# Fitting an antibody to a DUF7662 domain

How can antibody loops grip a surface that mixes charged side chains, aromatic rings, exposed backbone and aliphatic patches? Polar groups need partners to replace the water they lose, while nonpolar ones need a close fit. This is the problem posed by a DUF7662 domain-containing protein from Geodermatophilaceae.

Target sequence: MSKYDPLEQWLRDPRRGDEATLGFADVEELLGASLPASAGRHRAWWANDPTHVHARAWLHAGWVVDAVDQRSLRVRFRRAA

Starting antibody Fv: VH: QVQLVQSGAEVKKPGSSVKVSCKASGGTYDYNDFSWVRQAPGQGLEWMGWIDPDEDEINYAQKFQGRVIITADESSNTAYMELNSLKSEDTAVYYCAKIDYSILPGNIGGGNVGLGIWGQGTMVTVSS VL: DIVLTQTPLSLPVSLGDQASISCRSSQSLVNSLGRNSLHWYLQKPGQSPKLLIYKVSNRYSGVPDRFSGSGSGTDFTLKISRVEAEDLGVYFCSQVDESPLRTFGAGTKLELK

Modelled complex:
Amino acid sequence: MSKYDPLEQWLRDPRRGDEATLGFADVEELLGASLPASAGRHRAWWANDPTHVHARAWLHAGWVVDAVDQRSLRVRFRRAA
Amino acid sequence: QVQLVQSGAEVKKPGSSVKVSCKASGGTYDYNDFSWVRQAPGQGLEWMGWIDPDEDEINYAQKFQGRVIITADESSNTAYMELNSLKSEDTAVYYCAKIDYSILPGNIGGGNVGLGIWGQGTMVTVSS
Amino acid sequence: DIVLTQTPLSLPVSLGDQASISCRSSQSLVNSLGRNSLHWYLQKPGQSPKLLIYKVSNRYSGVPDRFSGSGSGTDFTLKISRVEAEDLGVYFCSQVDESPLRTFGAGTKLELK
């Protein structure tokens, strides 16, 4: 059971299109918890590295992060090919 | 750009403990996870464990379960590795290491890219 | 646990030779997430290990193009097209998967004849 399971389940909804852009606040609402400070401070936190628990959540759902904007606090997920 | 500086060499008696520090500095793309790898004299590399302080996650190699404690202090960007119940076989150079995330396309690309940033190593000698 | 077997363990060469080092994995390194993070490190005498090749075939920053990596599944190769004195040392392959657990091969010592 991971803090990030709600994000994984949200992305697994088959009715979701091929791209989803969320604000960090939207992600936090899905999680019911805050993102770590590194999500806003370090672009590398959003890396598609399956050794990190948060990345496993979107990767297991079949999605990748393909853009992040830490000024506007937004992240774009895209279905993996 | 990120640099890892480790605490100095230690000489220990069997049965005692050692705690090695690893301070990260520099770099704006640094992620806070740390790995610990050791190398006995004339031997290969042996991964000991890893910590991700952002996620409160720790993973230890089975060989070291129950003897190793890895911690981190996020405010000082310092990781620690403590090895208890030391034996002569624990004589080794202990390294901390990190992934260099700056080499990923857009810094958010895919996959683990290996340990690109290594500390200078800390020699721990265990002898009676 | 994944075991990486390197051959040869010692590779004597003359400067200017080609060199080839093999790493064989006990399990296929292709998986649904991690896409085989098979890496190569060089450790020169008295130094920390240095990343050389990541994800099978990508040269790390500053690594000369005489180094190349290839392979898939269980069999991986590091090649040096023309050995120079600065290339001498011990080469390790390493893998990581979905967990942060990493394993290393036993090493191949590249040394002068």

All structures here are computed, and each outcome is a prediction about binding rather than a measurement. Numbering runs sequentially along each chain, and residues without a heavy-chain or light-chain label belong to the target. Each candidate is compared with the parent sequence, the best design so far. Mutations come in pairs, so individual contributions remain uncertain.

## Candidate 1

Problem: Heavy-chain Tyr29 (CDR-H1) grazes His42, Arg43 and Ala44, and heavy-chain Gly110 (CDR-H3) grazes Asn48. What do Y29S and G110L do?

Solution: Predicted affinity is higher, and this becomes the parent sequence. The serine grazes only His42, while the leucine just reaches Val64. Shedding a little-used ring or approaching a nonpolar patch may help.

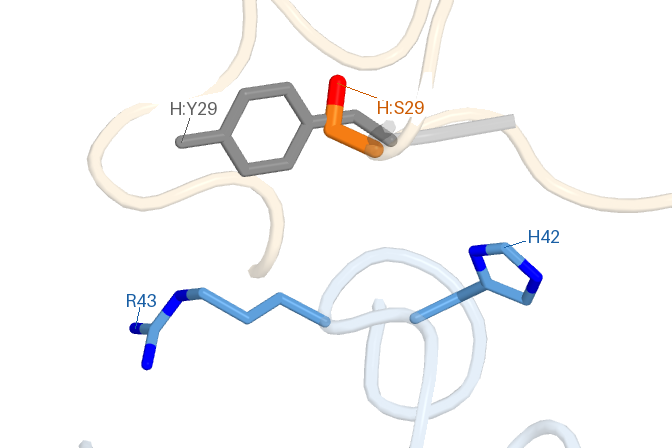
Heavy-chain Y29S near His42 and Arg43, with the old side chain gray, the new orange and target residues blue. The close-ups each come from a single predicted structure, whose polar contacts are dashed; the text follows the consensus of the predictions, so the two can differ.

## Candidate 2

Problem: In CDR-H3, heavy-chain Gly109 bonds backbone to backbone with Asn48, while heavy-chain Asn112 hydrogen-bonds to Asp49 and rests on Pro50. What follows from G109I and N112S?

Solution: Predicted affinity is essentially unchanged, and the parent stays. Isoleucine keeps the backbone bond and serine also bonds to Asp49, which probably explains the tolerance.

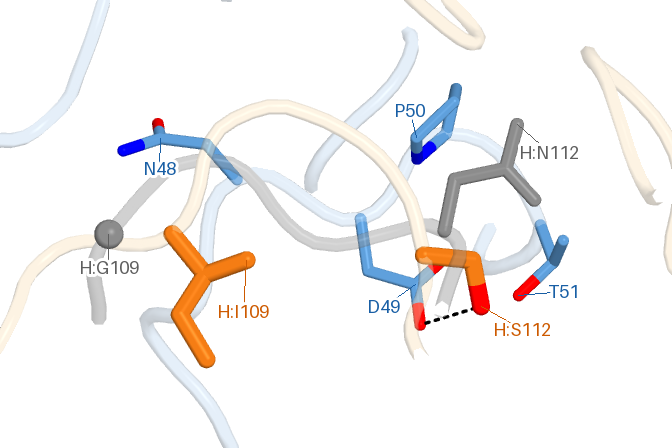
Heavy-chain N112S and G109I with Asn48, Asp49, Pro50 and Thr51.

## Candidate 3

Problem: Heavy-chain G109I, at that Asn48 contact, now accompanies light-chain D97T, whose CDR-L3 aspartate skims Pro50 and Thr51. How does this pair fare?

Solution: It is a far poorer predicted binder, with no reliable pose, and is dropped. The isoleucine is tolerated in candidate 2, so suspicion falls on D97T or the combination.

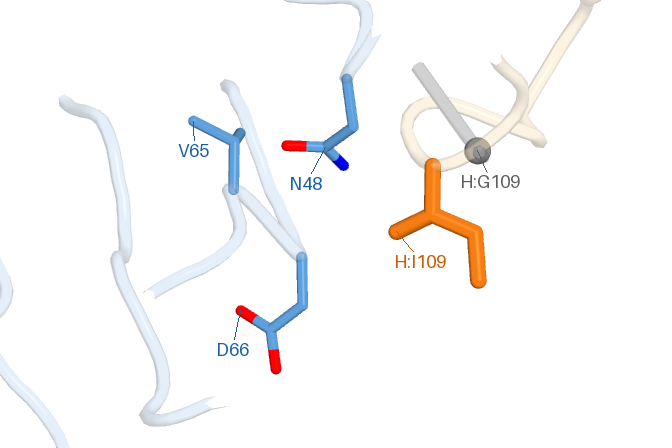
Heavy-chain G109I with Asn48, Val65 and Asp66.

## Candidate 4

Problem: Heavy-chain Leu110 brushes Asn48 and Val64, and light-chain Leu33 (CDR-L1) lies against Pro50 and His60. What happens with L110A and L33P?

Solution: The modelled interface deteriorates sharply, so neither is kept. Alanine makes no lasting contact, proline trades His60 for Leu59, and heavy-chain Gly109 and Gly111 lose their Asn48 bonds. Shorter side chains may support these loops less well.

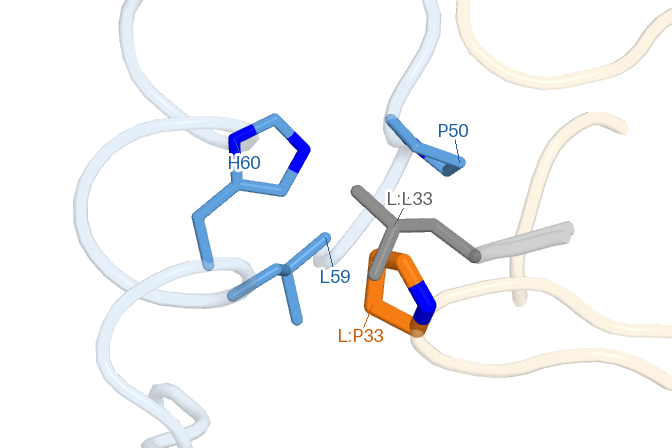
Light-chain L33P with Pro50, Leu59 and His60.

## Candidate 5

Problem: Heavy-chain Gly111 pairs with the Asn48 backbone, and heavy-chain Asn112 contacts Asp49 and Pro50. What do G111Y and N112K bring?

Solution: The modelled interaction gets much weaker, and the parent stands. Lysine forms a salt bridge with Asp49, but the tyrosine and heavy-chain Ile108 make no hydrogen bonds to Asn48. The added bulk may displace the loop.

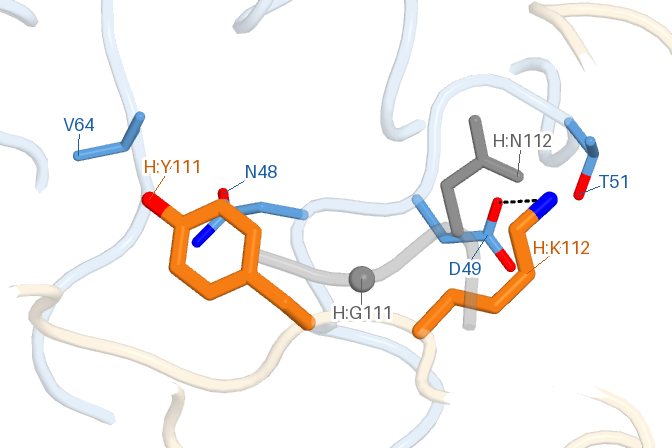
Heavy-chain N112K and G111Y with Asn48, Asp49, Thr51 and Val64, the old binder overlaid on the new pose.

## Candidate 6

Problem: Heavy-chain Tyr31 (CDR-H1) sits against Trp45 and His52, while light-chain Ser99 (CDR-L3) skims Thr51. What is the effect of Y31F and S99E?

Solution: The predicted effect is strongly negative, and both are discarded. Phenylalanine holds no stable contact, suggesting that the tyrosine hydroxyl helps seat the ring. Glutamate still only skims Thr51.

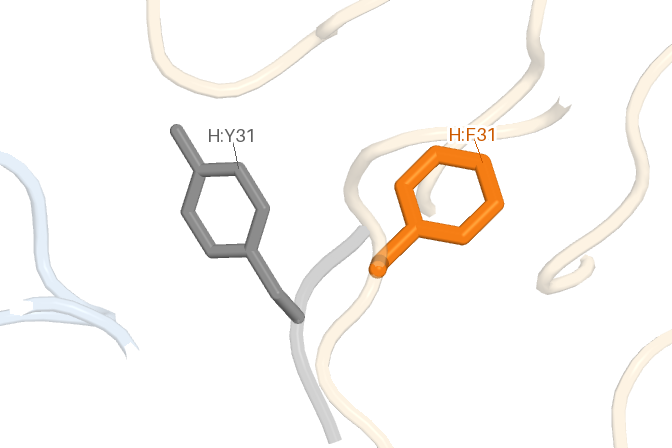
Heavy-chain Y31F, the old binder overlaid on the new pose, with no target residue close enough to draw.

## Candidate 7

Problem: Heavy-chain Asn107 (CDR-H3) leans on Arg43, and light-chain Ser99 lies at the edge of Thr51. How do N107T and S99A compare?

Solution: Predicted affinity is much lower, leaving the parent in place. Threonine scarcely reaches Arg43, alanine still skims Thr51, and heavy-chain Ile108 loses a bond to Asn48. These modest shifts hardly explain so large a drop.

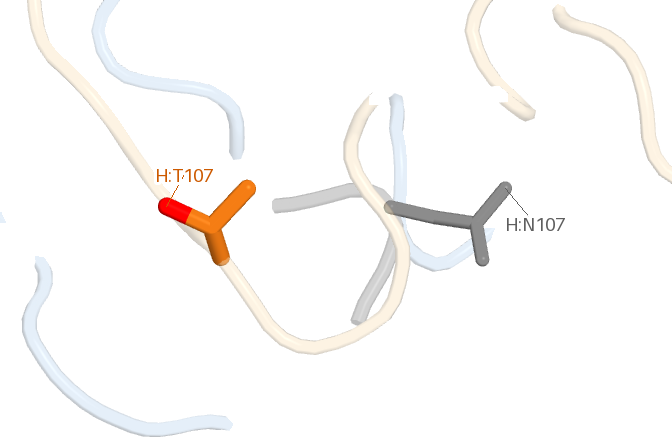
Heavy-chain N107T, the old binder overlaid on the new pose, with no target residue in drawing range.

## Candidate 8

Problem: Light-chain Val96 and Ser99, in CDR-L3, both touch Thr51 lightly. What comes of V96I and S99N?

Solution: This is a much poorer predicted binder and is set aside. Isoleucine presses on Thr51 and asparagine grazes Arg56, but heavy-chain Ile108 stops bonding to Asn48. Crowding around Thr51 may shift CDR-H3.

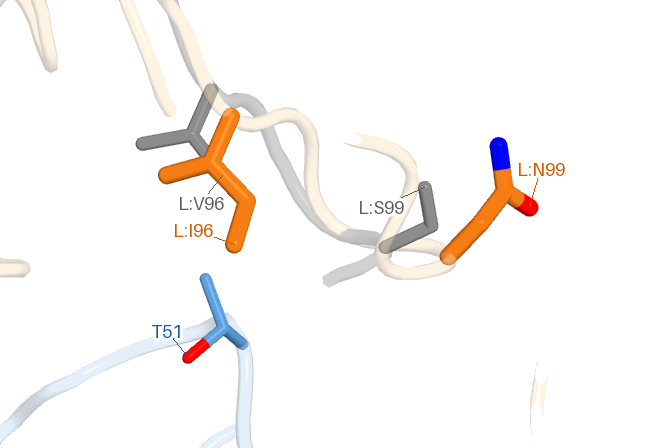
Light-chain V96I and S99N beside Thr51.

## Candidate 9

Problem: Heavy-chain Ser29 grazes His42, while heavy-chain Glu55 (CDR-H2) hydrogen-bonds to Tyr4, Trp45 and His54. What do S29F and E55W do?

Solution: The predicted effect is severely negative, no trustworthy pose emerges, and neither is retained. Tryptophan cannot accept hydrogen bonds as a carboxylate does, a likely cause, though phenylalanine may contribute.

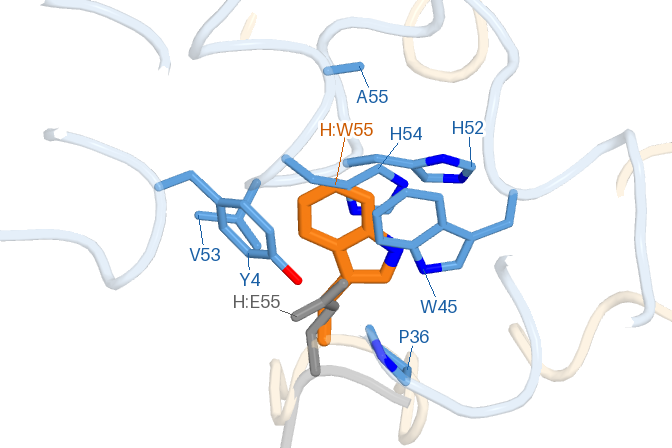
Heavy-chain E55W overlaid on the earlier pose, amid residues including Tyr4, Trp45, Val53 and His54.

## Candidate 10

Problem: The backbones of heavy-chain Asp30 (CDR-H1) and Gly106 (CDR-H3) bond to His42 and Arg43, respectively. What changes with D30Y and G106N?

Solution: The modelled interaction is about as strong as before, and the parent stays. Both bonds fade to glancing contacts. They may be dispensable, or offset by gains such as a salt bridge from heavy-chain Glu57 to Arg56.

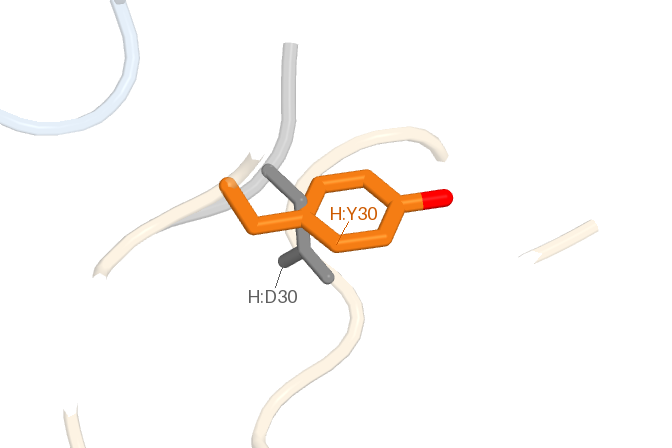
Heavy-chain D30Y, with no target residue near enough to draw.

## Candidate 11

Problem: Heavy-chain Asn112 contacts Asp49 and Pro50, and light-chain Ser99 skims Thr51. How do N112K and S99L fare together?

Solution: Predicted affinity is far lower, with no dependable pose, so both are dropped. Every replacement of this serine accompanies a large loss, as does this lysine in candidate 5. Either could be responsible.

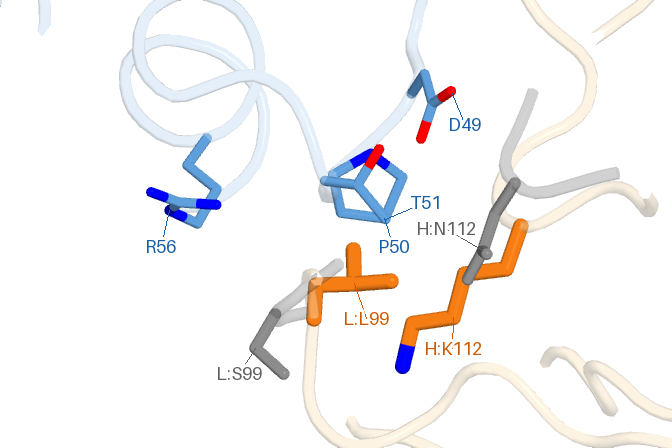
Heavy-chain N112K and light-chain S99L overlaid on the earlier pose, with Asp49, Pro50, Thr51 and Arg56.

## Candidate 12

Problem: Heavy-chain Gly106 bonds to Arg43, and light-chain Gly34 (CDR-L1) brushes Pro50. What follows from G106A and G34Y?

Solution: The modelled interface deteriorates, and the parent remains. Alanine keeps the bond and tyrosine settles on Pro50, but heavy-chain Ile108 loses Ala67 and a bond to Asn48. The new ring may nudge the binder out of position.

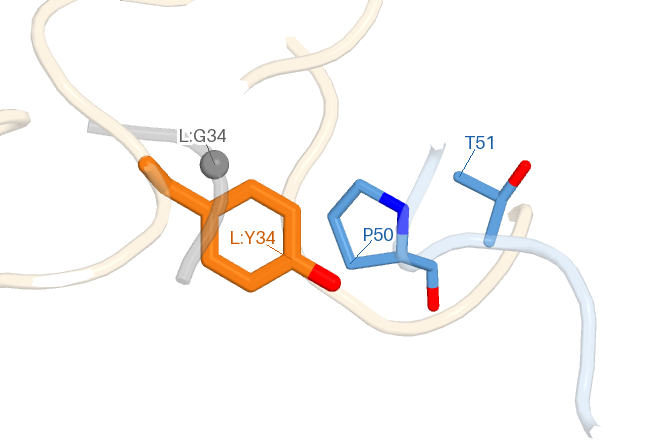
Light-chain G34Y with Pro50 and Thr51.

## Candidate 13

Problem: Heavy-chain Tyr31 contacts Trp45 and His52. Heavy-chain Tyr101 (CDR-H3) covers Ala44 and Ala47 and hydrogen-bonds to Asp49 and His52. What about Y31F and Y101W?

Solution: The modelled interaction gets weaker, and neither is adopted. Phenylalanine again disengages, while tryptophan lies against His42, Ala44 and Trp45 without those bonds. Removing both hydroxyls may leave Asp49 and His52 poorly partnered.

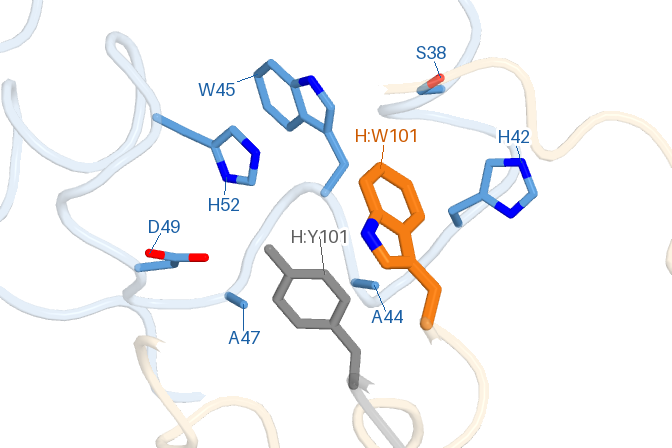
Heavy-chain Y101W among residues including His42, Ala44, Trp45, Asp49 and His52.

## Candidate 14

Problem: Heavy-chain Tyr101 bonds to Asp49 and His52, while heavy-chain Leu110 brushes Asn48 and Val64. What do Y101S and L110I produce?

Solution: The modelled interface improves greatly, making this the parent sequence. Serine only grazes Ala44, and heavy-chain Tyr31 takes over the bonds to Asp49 and His52, perhaps using the vacated space. Isoleucine nestles against Leu59 and Val64. Heavy-chain Ile108 loses its Asn48 bonds here too, so their loss alone cannot explain earlier declines.

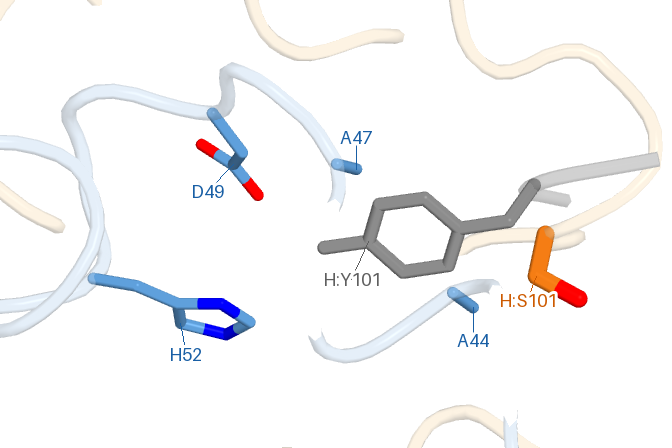
Heavy-chain Y101S with Ala44, Ala47, Asp49 and His52.

## Candidate 15

Problem: Heavy-chain Trp50 (CDR-H2) skims Thr51 and His52, and heavy-chain Ile108 (CDR-H3) rests on Val64 and Asp66. What happens with W50L and I108G?

Solution: Predicted affinity is lower, so the parent holds. Leucine has no persistent contact, and glycine merely brushes the strand around Val64. Lost nonpolar packing is the likely cost.

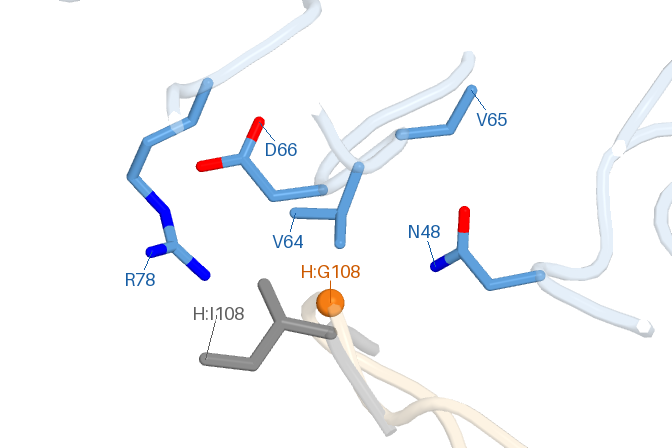
Heavy-chain I108G with Asn48, Val64, Val65, Asp66 and Arg78.

## Candidate 16

Problem: Heavy-chain Ser101 grazes Ala44, and light-chain Glu98 (CDR-L3) makes a backbone hydrogen bond with Arg56. What is the effect of S101E and E98K?

Solution: The predicted effect is strongly negative, and both are discarded. The new glutamate bonds to His42, but lysine loses the Arg56 bond. Charges may clash, lysine with Arg56 or glutamate with Asp49.

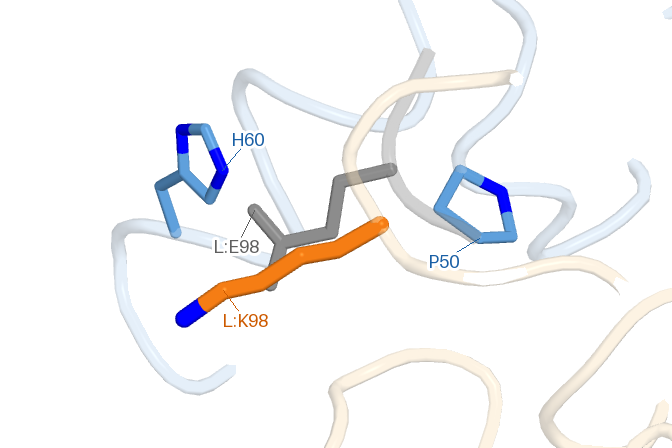
Light-chain E98K with Pro50 and His60.

## Candidate 17

Problem: Heavy-chain Ser29 grazes His42, while light-chain Leu33 spans Pro50, Leu59 and His60. How do S29G and L33V compare?

Solution: This is a poorer predicted binder and is not kept. Glycine stays peripheral, and valine only brushes Leu59. Like proline, it is probably too short to span the patch.

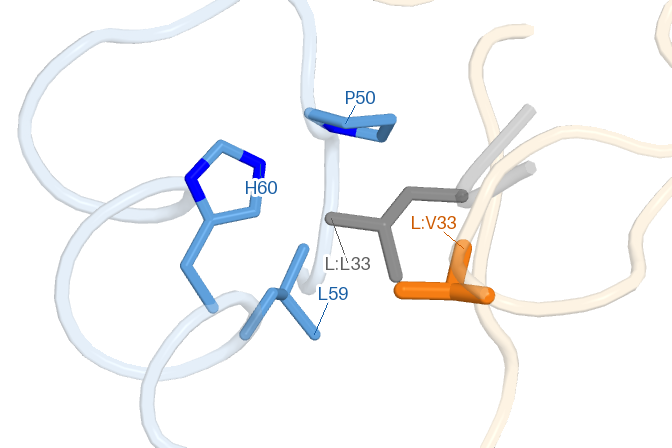
Light-chain L33V with Pro50, Leu59 and His60.

## Candidate 18

Problem: In CDR-H3, heavy-chain Ile99 has no lasting target contact, and heavy-chain Ile110 lies against Leu59 and Val64. What do I99V and I110L do?

Solution: The modelled interaction gets weaker, and the parent stays. Valine also makes no stable contact, while leucine loses the patch and only grazes Asn48. Isoleucine's branching appears to fit better, although I99V could act indirectly.

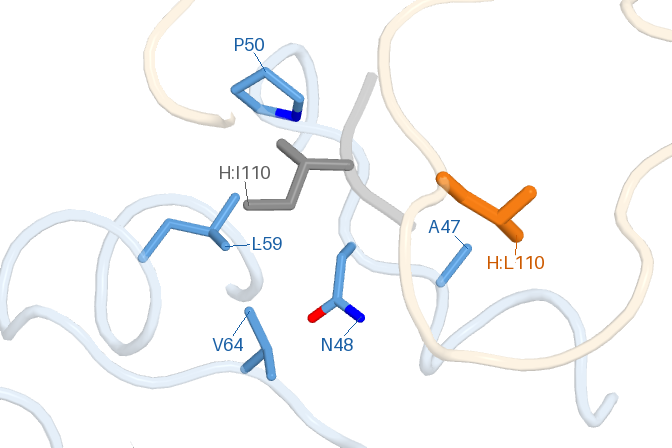
Heavy-chain I110L with Ala47, Asn48, Pro50, Leu59 and Val64.

## The resulting design

Candidate 14 is best overall, carrying heavy-chain Y29S, Y101S and G110I. It is a far better predicted binder than the start, with a confidently modelled interface.

Final sequence: VH: QVQLVQSGAEVKKPGSSVKVSCKASGGTSDYNDFSWVRQAPGQGLEWMGWIDPDEDEINYAQKFQGRVIITADESSNTAYMELNSLKSEDTAVYYCAKIDSSILPGNIGIGNVGLGIWGQGTMVTVSS VL: DIVLTQTPLSLPVSLGDQASISCRSSQSLVNSLGRNSLHWYLQKPGQSPKLLIYKVSNRYSGVPDRFSGSGSGTDFTLKISRVEAEDLGVYFCSQVDESPLRTFGAGTKLELK

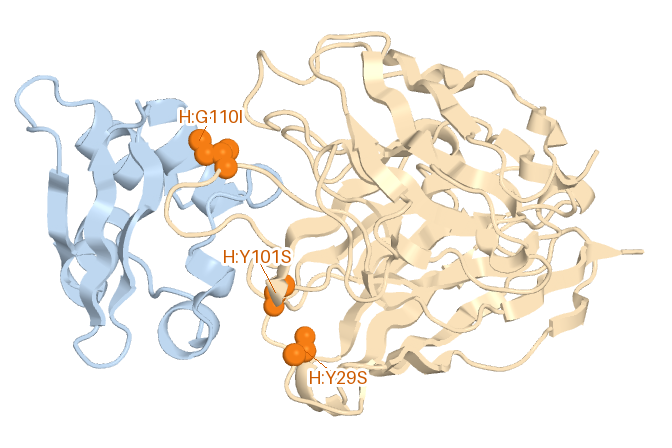
The final complex, target pale blue and binder pale orange, with side chains that differ from the start as orange spheres.

## What this target wants

On the polar side, the predictions favor a carboxylate at heavy-chain 55 for Tyr4, Trp45 and His54, and tyrosine at heavy-chain 31 for Asp49 and His52, with a small serine at heavy-chain 101. Heavy-chain Gly111 pairs with the Asn48 backbone, and heavy-chain 112 suits a short, neutral hydrogen-bonding side chain facing Asp49.

On the nonpolar side, they favor isoleucines at heavy-chain 108 and 110 around Val64, and leucine at light-chain 33 across Pro50, Leu59 and His60.

With the caution that paired mutations blur responsibility, the predictions argue against shortening those aliphatic side chains, removing the heavy-chain Tyr31 hydroxyl, adding bulk at heavy-chain 55, 111 or 112, and altering light-chain Asp97, Glu98 or Ser99.